Interviewer: The target is a ClpX-type ZB domain-containing protein from Victivallales, and the binder is a nanobody. Residues are numbered sequentially along each chain.
Target sequence: MEKRICEACHTATEDTFLTVGERENVCLECATKMANEAKAENRELEITDENGDAWFLCTWCEELFPESELRKEADLGHLCDRCIAAIHSRGERLSLEY
Starting binder sequence: QVQLVESVGGLVQPGDSLRLSCAASGPYFNFYNMAWFRQVPGKEREFVSHISWDGTTKYADSVEGRFTISRDSAKRTVYLQMNTLAPEDTAAYYCAARVGGKHIYTGPNAFASWGQGTLVTVSS

Predicted starting complex, target first:
């Protein structure tokens, strides 16, 4: 399995590569940074993988996940399984989709 | 969505102290990062201080050492203790909230919920 070069940081890695807006071949670490910068500036930023599936930040941990790995909460937005578990362990109830 | 209500501000003399509070209502207080901003008419809102959901704090250079942010989860309230006030601290002070996140942002656009603001005047 060959490493790929991130077009943003020029580091070779075997990790997930994403398209961030118009910018292809961005590694997960750089894509995460770009997503958080866009969120901080209240800018929309489309992030997709090579299958065309959308990726979003988990609201709580601010890491990127494919939409299929996220649940939506009415007031909090997208949450990953780890953060949902942490919230539940604190005794809070979530209004998750489904 | 969290609703935020700041305490009444005040008119004080240079060197005085004042404590602001921000009461939060609505669900999920323990998931929110909270911040104080301030605004002088004609200027953009300026970051003052931040307290993360986990207790981590950050201050603007202009207030560090003089201001202290804290939170009380039982009372669902965030405080800003302002010591050694100077005329330059005169502004409308706003409480702001942002759900979760490990990152600390100091720009106002990162915050989704805002109080209506409270005026603090330090006489010159």
């Amino acid at each position: 399995m060959e490493k790929r070069i991130c077009e943003a940081c020029h580091t070779a890695t075997e990790d997930t590569f994403l398209t961030v807006g118009e910018r292809e071949n961005v590694c997960l670490e750089c894509a995460t940074k770009m997503a958080n910068e866009a969120k901080a500036e209240n800018r929309e930023l489309e992030i997709t993988d090579e299958n065309g599936d959308a990726w979003f930040l988990c609201t709580w941990c601010e890491e990127l996940f494919p939409e299929s790995e996220l649940r939506k909460e009415a007031d909090l937005g997208h949450l990953c399984d780890r953060c949902i578990a942490a919230i539940h362990s604190r005794g809070e109830r979530l209004s998750l989709e489904y | 969505q969290v609703q935020l209500v700041e305490s009444v501000g005040g008119l004080v003399q240079p060197g005085d102290s004042l404590r602001l509070s921000c009461a939060a209502s609505g669900p999920y207080f323990n998931f929110y990062n909270m911040a104080w901003f301030r605004q002088v008419p004609g200027k953009e809102r300026e970051f003052v201080s931040h307290i993360s959901w986990d207790g981590t704090t950050k201050y603007a250079d202009s207030v560090e050492g003089r201001f202290t942010i804290s939170r009380d989860s039982a009372k669902r309230t965030v405080y800003l203790q302002m010591n050694t006030l100077a005329p330059e601290d005169t502004a409308a002070y706003y409480c702001a909230a942002r759900v979760g996140g490990k990152h600390i942002y100091t720009g106002p656009n990162a915050f989704a919920s805002w109080g209506q603001g409270t005026l603090v005047t330090v006489s010159s």

Designer: Everything we discuss is computed, not measured: the structures are predicted, and each mutation's effect is inferred from how confident a structure prediction model is in the interface.

Interviewer: Then take Y105G first. Tyr105 of the binder is in CDR3, where it hydrogen-bonds to the target's Asn36 and packs against the target's Ala40. Weaker or stronger: the binder with Y105G?

Designer: Weaker, by the prediction, so the starting design remains the best design so far. Gly105 has no reliably modelled position against the target. Glycine has no side chain, so it can offer neither the ring nor the hydroxyl of tyrosine, which probably explains the loss.

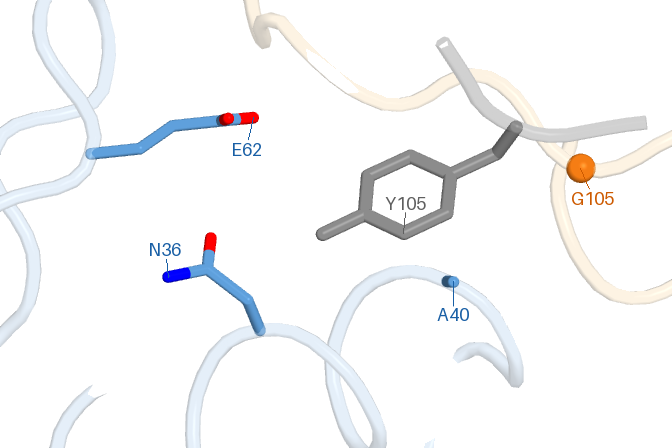
Close-up of Y105G, with the old side chain in gray, the new residue in orange and the target's Asn36, Ala40 and Glu62 in blue. In every panel, a dashed line is a polar contact in that particular model; the text counts only contacts that most of the models share.

Interviewer: Next is W53K, in CDR2. The binder's Trp53 lies against the target's Trp60, one aromatic side chain on another. Does the W53K variant retain, exceed or fall short of the predicted binding of the best design so far?

Designer: It is predicted to fall short of it, and the starting design is kept. The model can't settle where Lys53 goes. A likely reason is that lysine swaps a broad aromatic surface for a flexible, charged chain, a poor partner for the target's tryptophan.

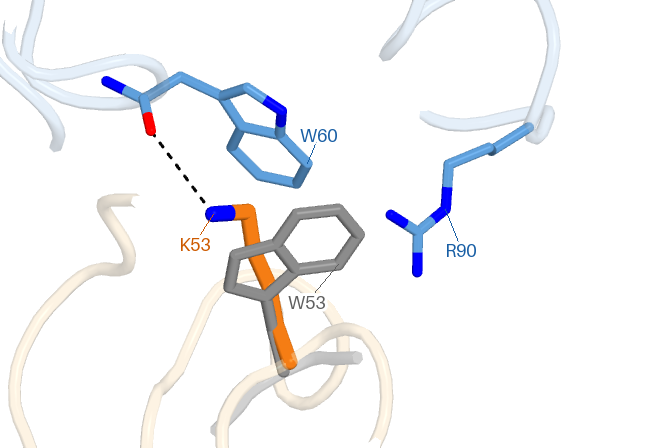
Close-up of W53K beside the target's Trp60 and Arg90.

Interviewer: The same position comes up again in P27N/W53Y. Pro27 of the binder, in CDR1, makes only slight contact with the target's Asp75, while Trp53 still packs on the target's Trp60. Is P27N/W53Y likely to be harmful to binding?

Designer: No, likely neutral: the prediction puts it about level with the best design so far, which isn't replaced. Asn27 keeps the same slight contact with Asp75, and Tyr53 still packs on Trp60. Tyrosine is smaller than tryptophan but also aromatic, which may be why the contact survives. As the two mutations come together, neither can be called neutral by itself.

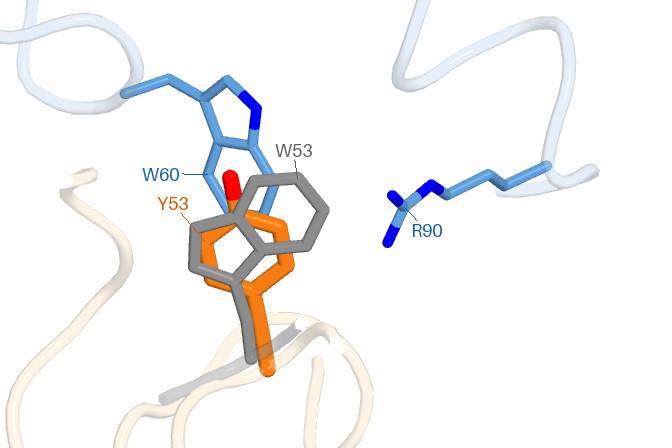
Close-up of W53Y beside the target's Trp60 and Arg90.

Interviewer: Now F31L, back in CDR1. The binder's Phe31 packs among the target's Trp60, Ile87 and Glu92. What's the expected effect of F31L on binding?

Designer: Positive. The design with Leu31 is predicted to bind better, and it becomes the best design so far. Yet Leu31 packs on the same three residues, so the contacts don't explain the gain. All they show is that a smaller, non-aromatic side chain can still fill this greasy spot.

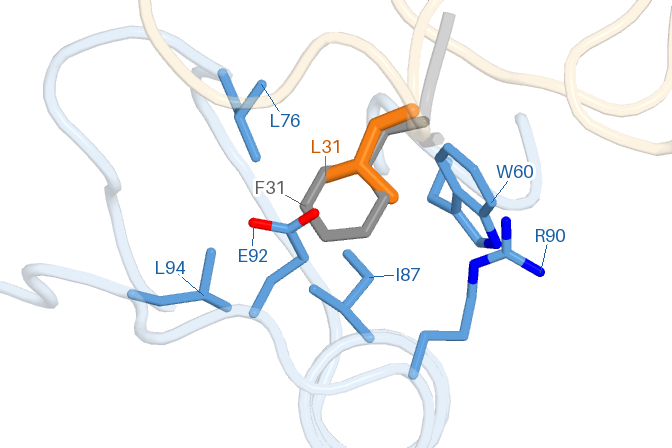
Close-up of F31L among the target's Trp60, Leu76, Ile87, Arg90, Glu92 and Leu94.

Interviewer: With Leu31 in place, consider Y28E. The binder's Tyr28, also in CDR1, has a lot to do: it hydrogen-bonds to the target's Glu73 and to the backbone of Arg93, and it packs on Glu73, Asp75, Leu76, Glu92 and Leu94. Is Y28E predicted to be favourable or unfavourable for binding?

Designer: Unfavourable, and by a wide margin. The Leu31 design stays in front. Glu28 isn't placed with any confidence. The probable trouble is charge: glutamate brings a negative group to a patch where the target already has Glu73, Asp75 and Glu92.

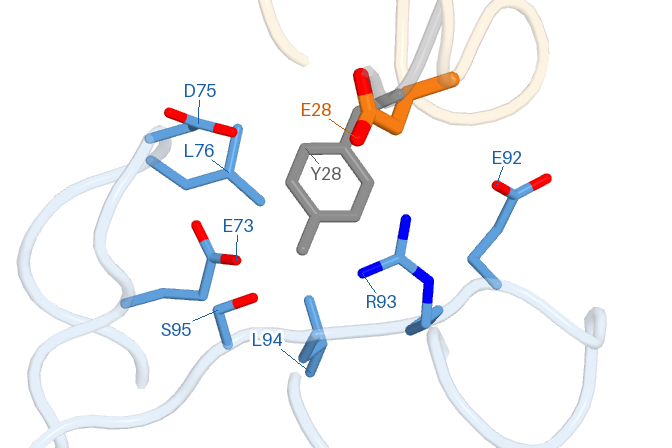
Close-up of Y28E near the target's Glu73, Asp75, Leu76, Glu92, Arg93, Leu94 and Ser95.

Interviewer: Let's move to CDR3 and G100D/G101L. Gly100 of the binder has only light contact with the target's Thr59, Trp60 and Glu62. Gly101 pairs with the target's Trp60, backbone to backbone, through a hydrogen bond. Weaker or stronger: the binder with G100D/G101L?

Designer: Much weaker, according to the prediction, so the best design so far is unchanged. Neither new residue has a dependable position in the model. Asp100 would put a negative charge near the target's Glu62, and Leu101 adds bulk where there was none. Either could be to blame, and this pair can't separate them.

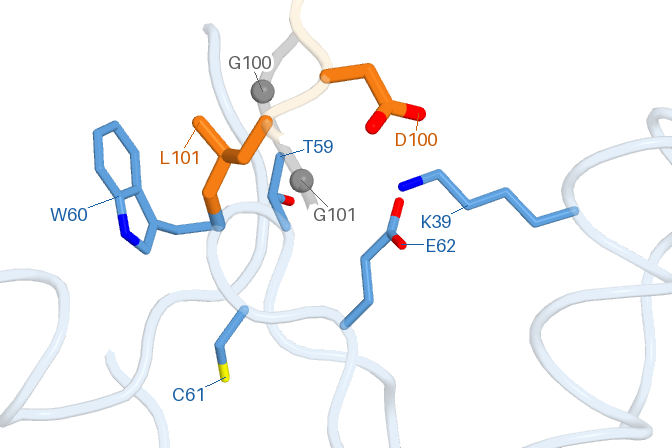
Close-up of G100D/G101L near the target's Lys39, Thr59, Trp60, Cys61 and Glu62.

Interviewer: What about position 100 alone, with G100N? The old glycine is the same one, lightly touching the target's Thr59, Trp60 and Glu62. Does G100N retain, exceed or fall short of the predicted binding of the best design so far?

Designer: It falls short in the prediction, though not as drastically as the last pair, and it isn't carried forward. Asn100 has no clear placement. Asparagine has no charge, so repulsion from Glu62 isn't the explanation here. Its extra size beside Gly101 may be.

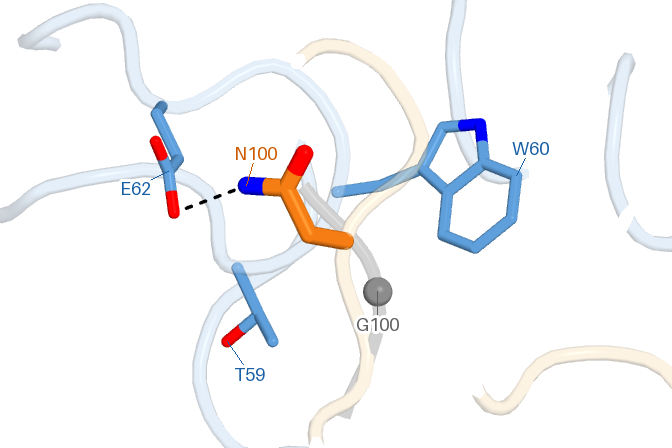
Close-up of G100N near the target's Thr59, Trp60 and Glu62.

Interviewer: Then there's G101F/H103S. Gly101 still has its backbone hydrogen bond with the target's Trp60. The binder's His103 packs on the target's Glu62 and hydrogen-bonds to it through both its backbone and its side chain. Is G101F/H103S likely to be harmful?

Designer: Yes, likely harmful: the design is predicted to be weaker, and the Leu31 design is retained. Phe101 and Ser103 both lack a confident position. Phenylalanine is far bulkier than glycine, and serine is much smaller than histidine, so each is a plausible cause. The result belongs to the pair.

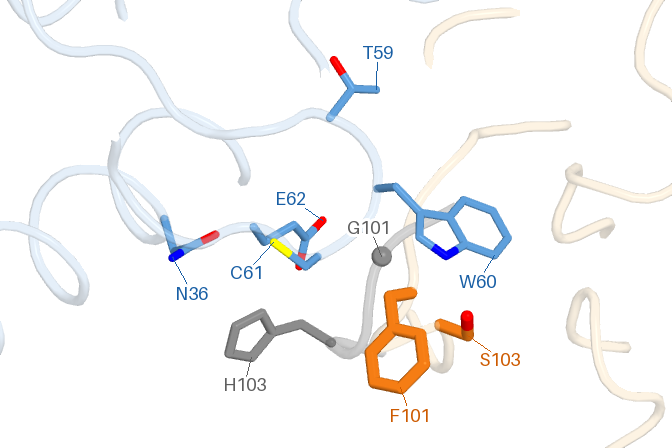
Close-up of G101F/H103S near the target's Asn36, Thr59, Trp60, Cys61 and Glu62.

Interviewer: Back to Tyr28 for Y28D. The tyrosine has the same contacts as before: hydrogen bonds to the target's Glu73 and to Arg93's backbone, with packing on Glu73, Asp75, Leu76, Glu92 and Leu94. What's the predicted effect of Y28D?

Designer: Negative, and strongly so. The best design so far holds its place. Asp28 can't be located reliably at the interface. Aspartate is shorter than glutamate but carries the same negative charge, so the inference is the same: it is a poor match for the target's acidic patch.

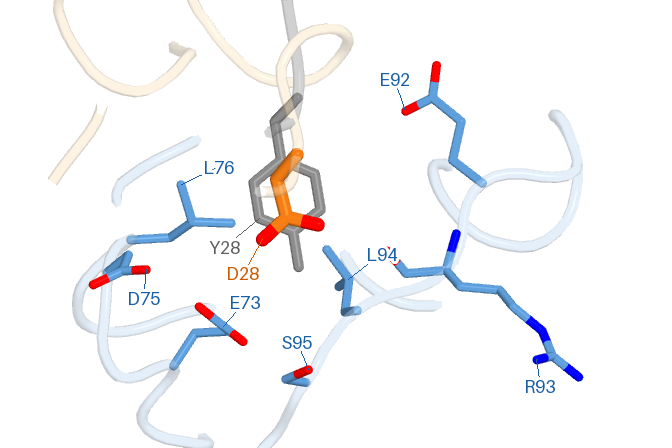
Close-up of Y28D near the target's Glu73, Asp75, Leu76, Glu92, Arg93, Leu94 and Ser95.

Interviewer: Next is A110N, late in CDR3. The binder's Ala110 packs against the target's Ala40 and shares a backbone-to-backbone hydrogen bond with it. Is A110N expected to be favourable or unfavourable for binding?

Designer: Unfavourable, with a large predicted drop, so Ala110 stays. The model gives no trustworthy position for Asn110. Asparagine is larger and more polar than alanine, which may disturb the close approach to Ala40 with the loop as it stands.

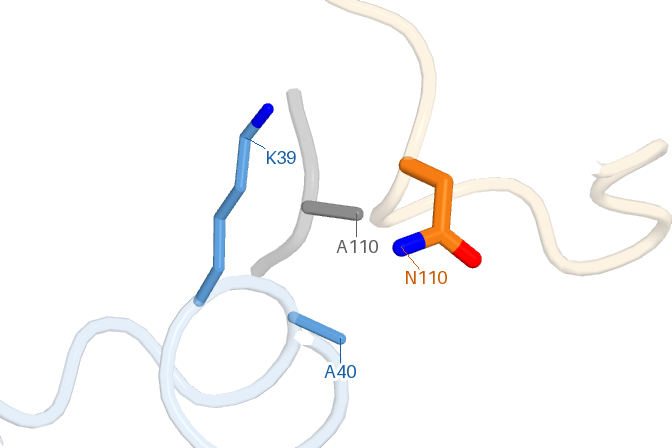
Close-up of A110N near the target's Lys39 and Ala40.

Interviewer: Y28I/G100T changes two loops at once. Tyr28 makes its hydrogen bonds to the target's Glu73 and Arg93 backbone and packs on the surrounding residues, Leu76 and Leu94 among them. Gly100 lightly touches Thr59, Trp60 and Glu62. Weaker or stronger: the binder with Y28I/G100T?

Designer: Far weaker, the model predicts, and the best design so far doesn't change. Neither Ile28 nor Thr100 is confidently placed. Isoleucine is greasy but can't form tyrosine's side-chain hydrogen bonds, which may matter here. Thr100 could contribute too, so the drop can't be pinned on position 28 alone.

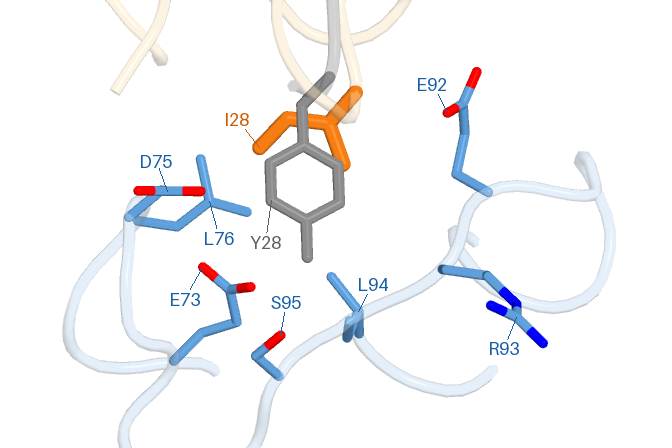
Close-up of Y28I near the target's Glu73, Asp75, Leu76, Glu92, Arg93, Leu94 and Ser95.

Interviewer: Now L31K. The binder's Leu31 packs on the target's Trp60, Ile87 and Glu92. Does the variant retain, exceed or fall short of the predicted binding of the best design so far?

Designer: It falls far short, by prediction, and Leu31 is kept. The model is unsure where Lys31 sits. Glu92 might seem to invite a positive charge, but lysine would also have to give up leucine's greasy packing against Trp60 and Ile87, and that is the likelier problem.

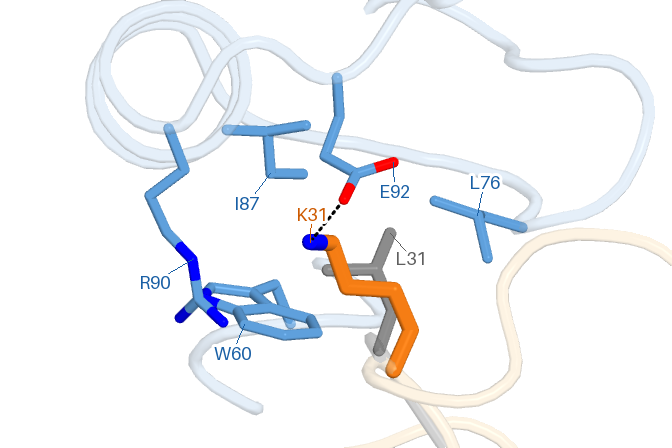
Close-up of L31K among the target's Trp60, Leu76, Ile87, Arg90 and Glu92.

Interviewer: N109R is another CDR3 mutation. The binder's Asn109 packs on the target's Glu41. Is N109R likely to be harmful to binding?

Designer: No, likely neutral. Its predicted binding is about the same, so the best design so far isn't replaced. Arg109 still packs on Glu41. The charges are opposite, but the model shows no salt bridge, which fits the lack of a gain.

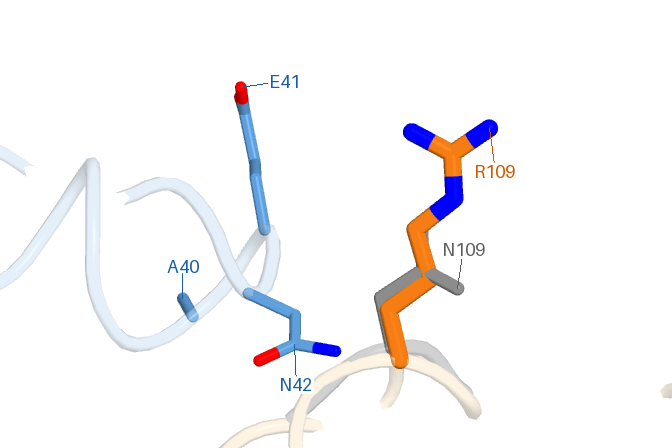
Close-up of N109R near the target's Ala40, Glu41 and Asn42.

Interviewer: Next, G100N/G101E. Gly100 has its light contact with the target's Thr59, Trp60 and Glu62, and Gly101 its backbone hydrogen bond with Trp60. What's the predicted effect of the pair?

Designer: Positive. It is predicted to be stronger and becomes the best design so far, now with Leu31, Asn100 and Glu101. Glu101 keeps the backbone hydrogen bond, packs on Trp60 and forms a salt bridge with the target's Arg82, while Asn100 packs on Glu62. Elsewhere, Tyr105 now hydrogen-bonds to Glu62, while the binder's Lys102 loses its salt bridge with the target's Glu63. The pairing of opposite charges at Arg82 probably helps. G100N alone was predicted weaker, so the gain needs Glu101, but G101E alone is untested.

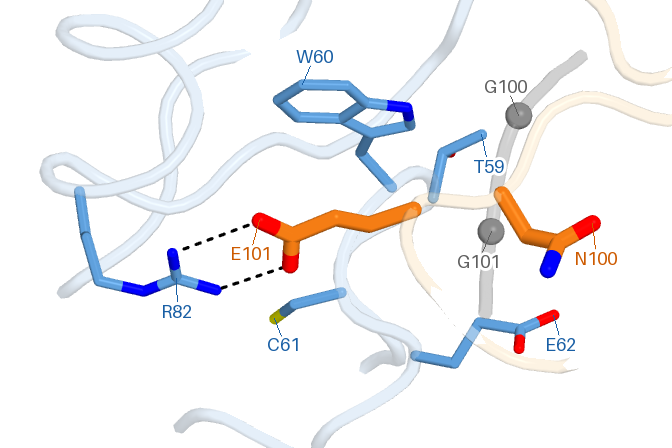
Close-up of G100N/G101E near the target's Thr59, Trp60, Cys61, Glu62 and Arg82.

Interviewer: A110N returns, this time on the Asn100/Glu101 loop. Here Ala110 only grazes the target's Ala40. Is A110N predicted to be favourable or unfavourable now?

Designer: Favourable. The design is predicted to bind better and is the new best design so far. Asn110 itself still only grazes Ala40, so its own contacts don't explain the gain. The changes are elsewhere: the binder's Gln1 hydrogen-bonds to the target's Asn42, and its Arg98 hydrogen-bonds to Asn36 and packs on Lys39. Why the same mutation looked so poor earlier isn't clear, but the surrounding loop has changed.

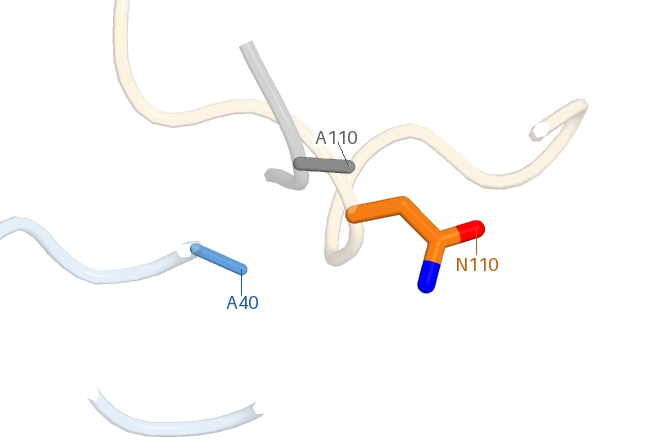
Close-up of A110N near the target's Ala40.

Interviewer: The last one is W53S/E101G. Trp53 packs on the target's Trp60 and Arg90. Glu101 packs on Trp60, shares a backbone hydrogen bond with it and has the salt bridge with Arg82. Weaker or stronger: the binder with W53S/E101G?

Designer: Much weaker, in the model's estimate, and it is not adopted. Neither Ser53 nor Gly101 is confidently positioned. Together they remove a large aromatic ring and a charged partner for Arg82, so a loss is unsurprising, though its split between the two is unknown.

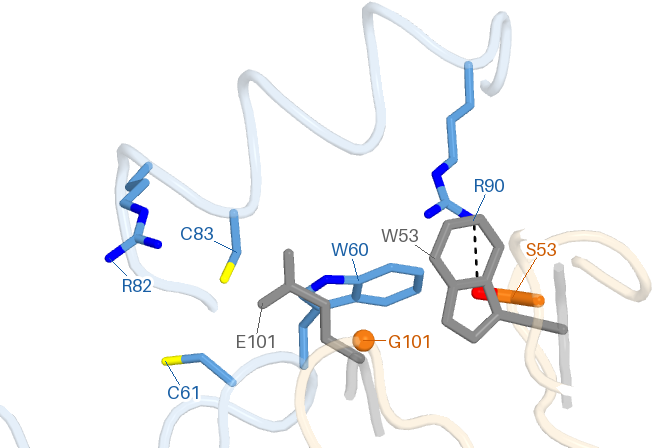
Close-up of W53S/E101G near the target's Trp60, Cys61, Arg82, Cys83 and Arg90.

Interviewer: So which design finishes on top?

Designer: The one carrying F31L, G100N/G101E and A110N. It is predicted to be far better than the starting design, though the model is only moderately confident in its interface.
Final binder sequence: QVQLVESVGGLVQPGDSLRLSCAASGPYFNLYNMAWFRQVPGKEREFVSHISWDGTTKYADSVEGRFTISRDSAKRTVYLQMNTLAPEDTAAYYCAARVNEKHIYTGPNNFASWGQGTLVTVSS

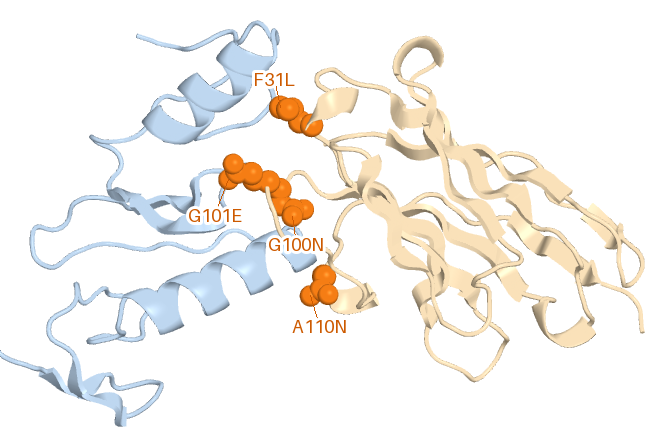
The whole final complex, with the target in pale blue, the binder in pale orange and the side chains that differ from the start as orange spheres.

Interviewer: What does this target want from a binder?

Designer: The predictions favor keeping tyrosine at position 28, where it can both pack and hydrogen-bond. Acids there are the clearest thing to avoid, since the target's Glu73, Asp75 and Glu92 are close by. Isoleucine also did badly, though only alongside G100T.

Position 31 calls for a greasy, uncharged side chain against Trp60 and Ile87: leucine is favored over phenylalanine, and lysine is strongly disfavored. Position 53 appears to want an aromatic ring on Trp60. Tryptophan and tyrosine both serve, lysine doesn't, and serine was tried only together with the loss of Glu101.

In CDR3, the favored combination is Asn100 with Glu101, which gives Arg82 an acidic partner. Asn100 beside Gly101 is not favored, nor are the Asp100/Leu101 pair or Phe101 with Ser103. Tyr105 is worth keeping over glycine, first for its contacts with Asn36 and Ala40 and later for those with Glu62. Position 109 tolerates asparagine or arginine on Glu41.

Position 110 carries the broadest lesson. Asparagine is predicted to hurt there with one loop and help with another, so a mutation that fails once may merit a second look after its neighbors change.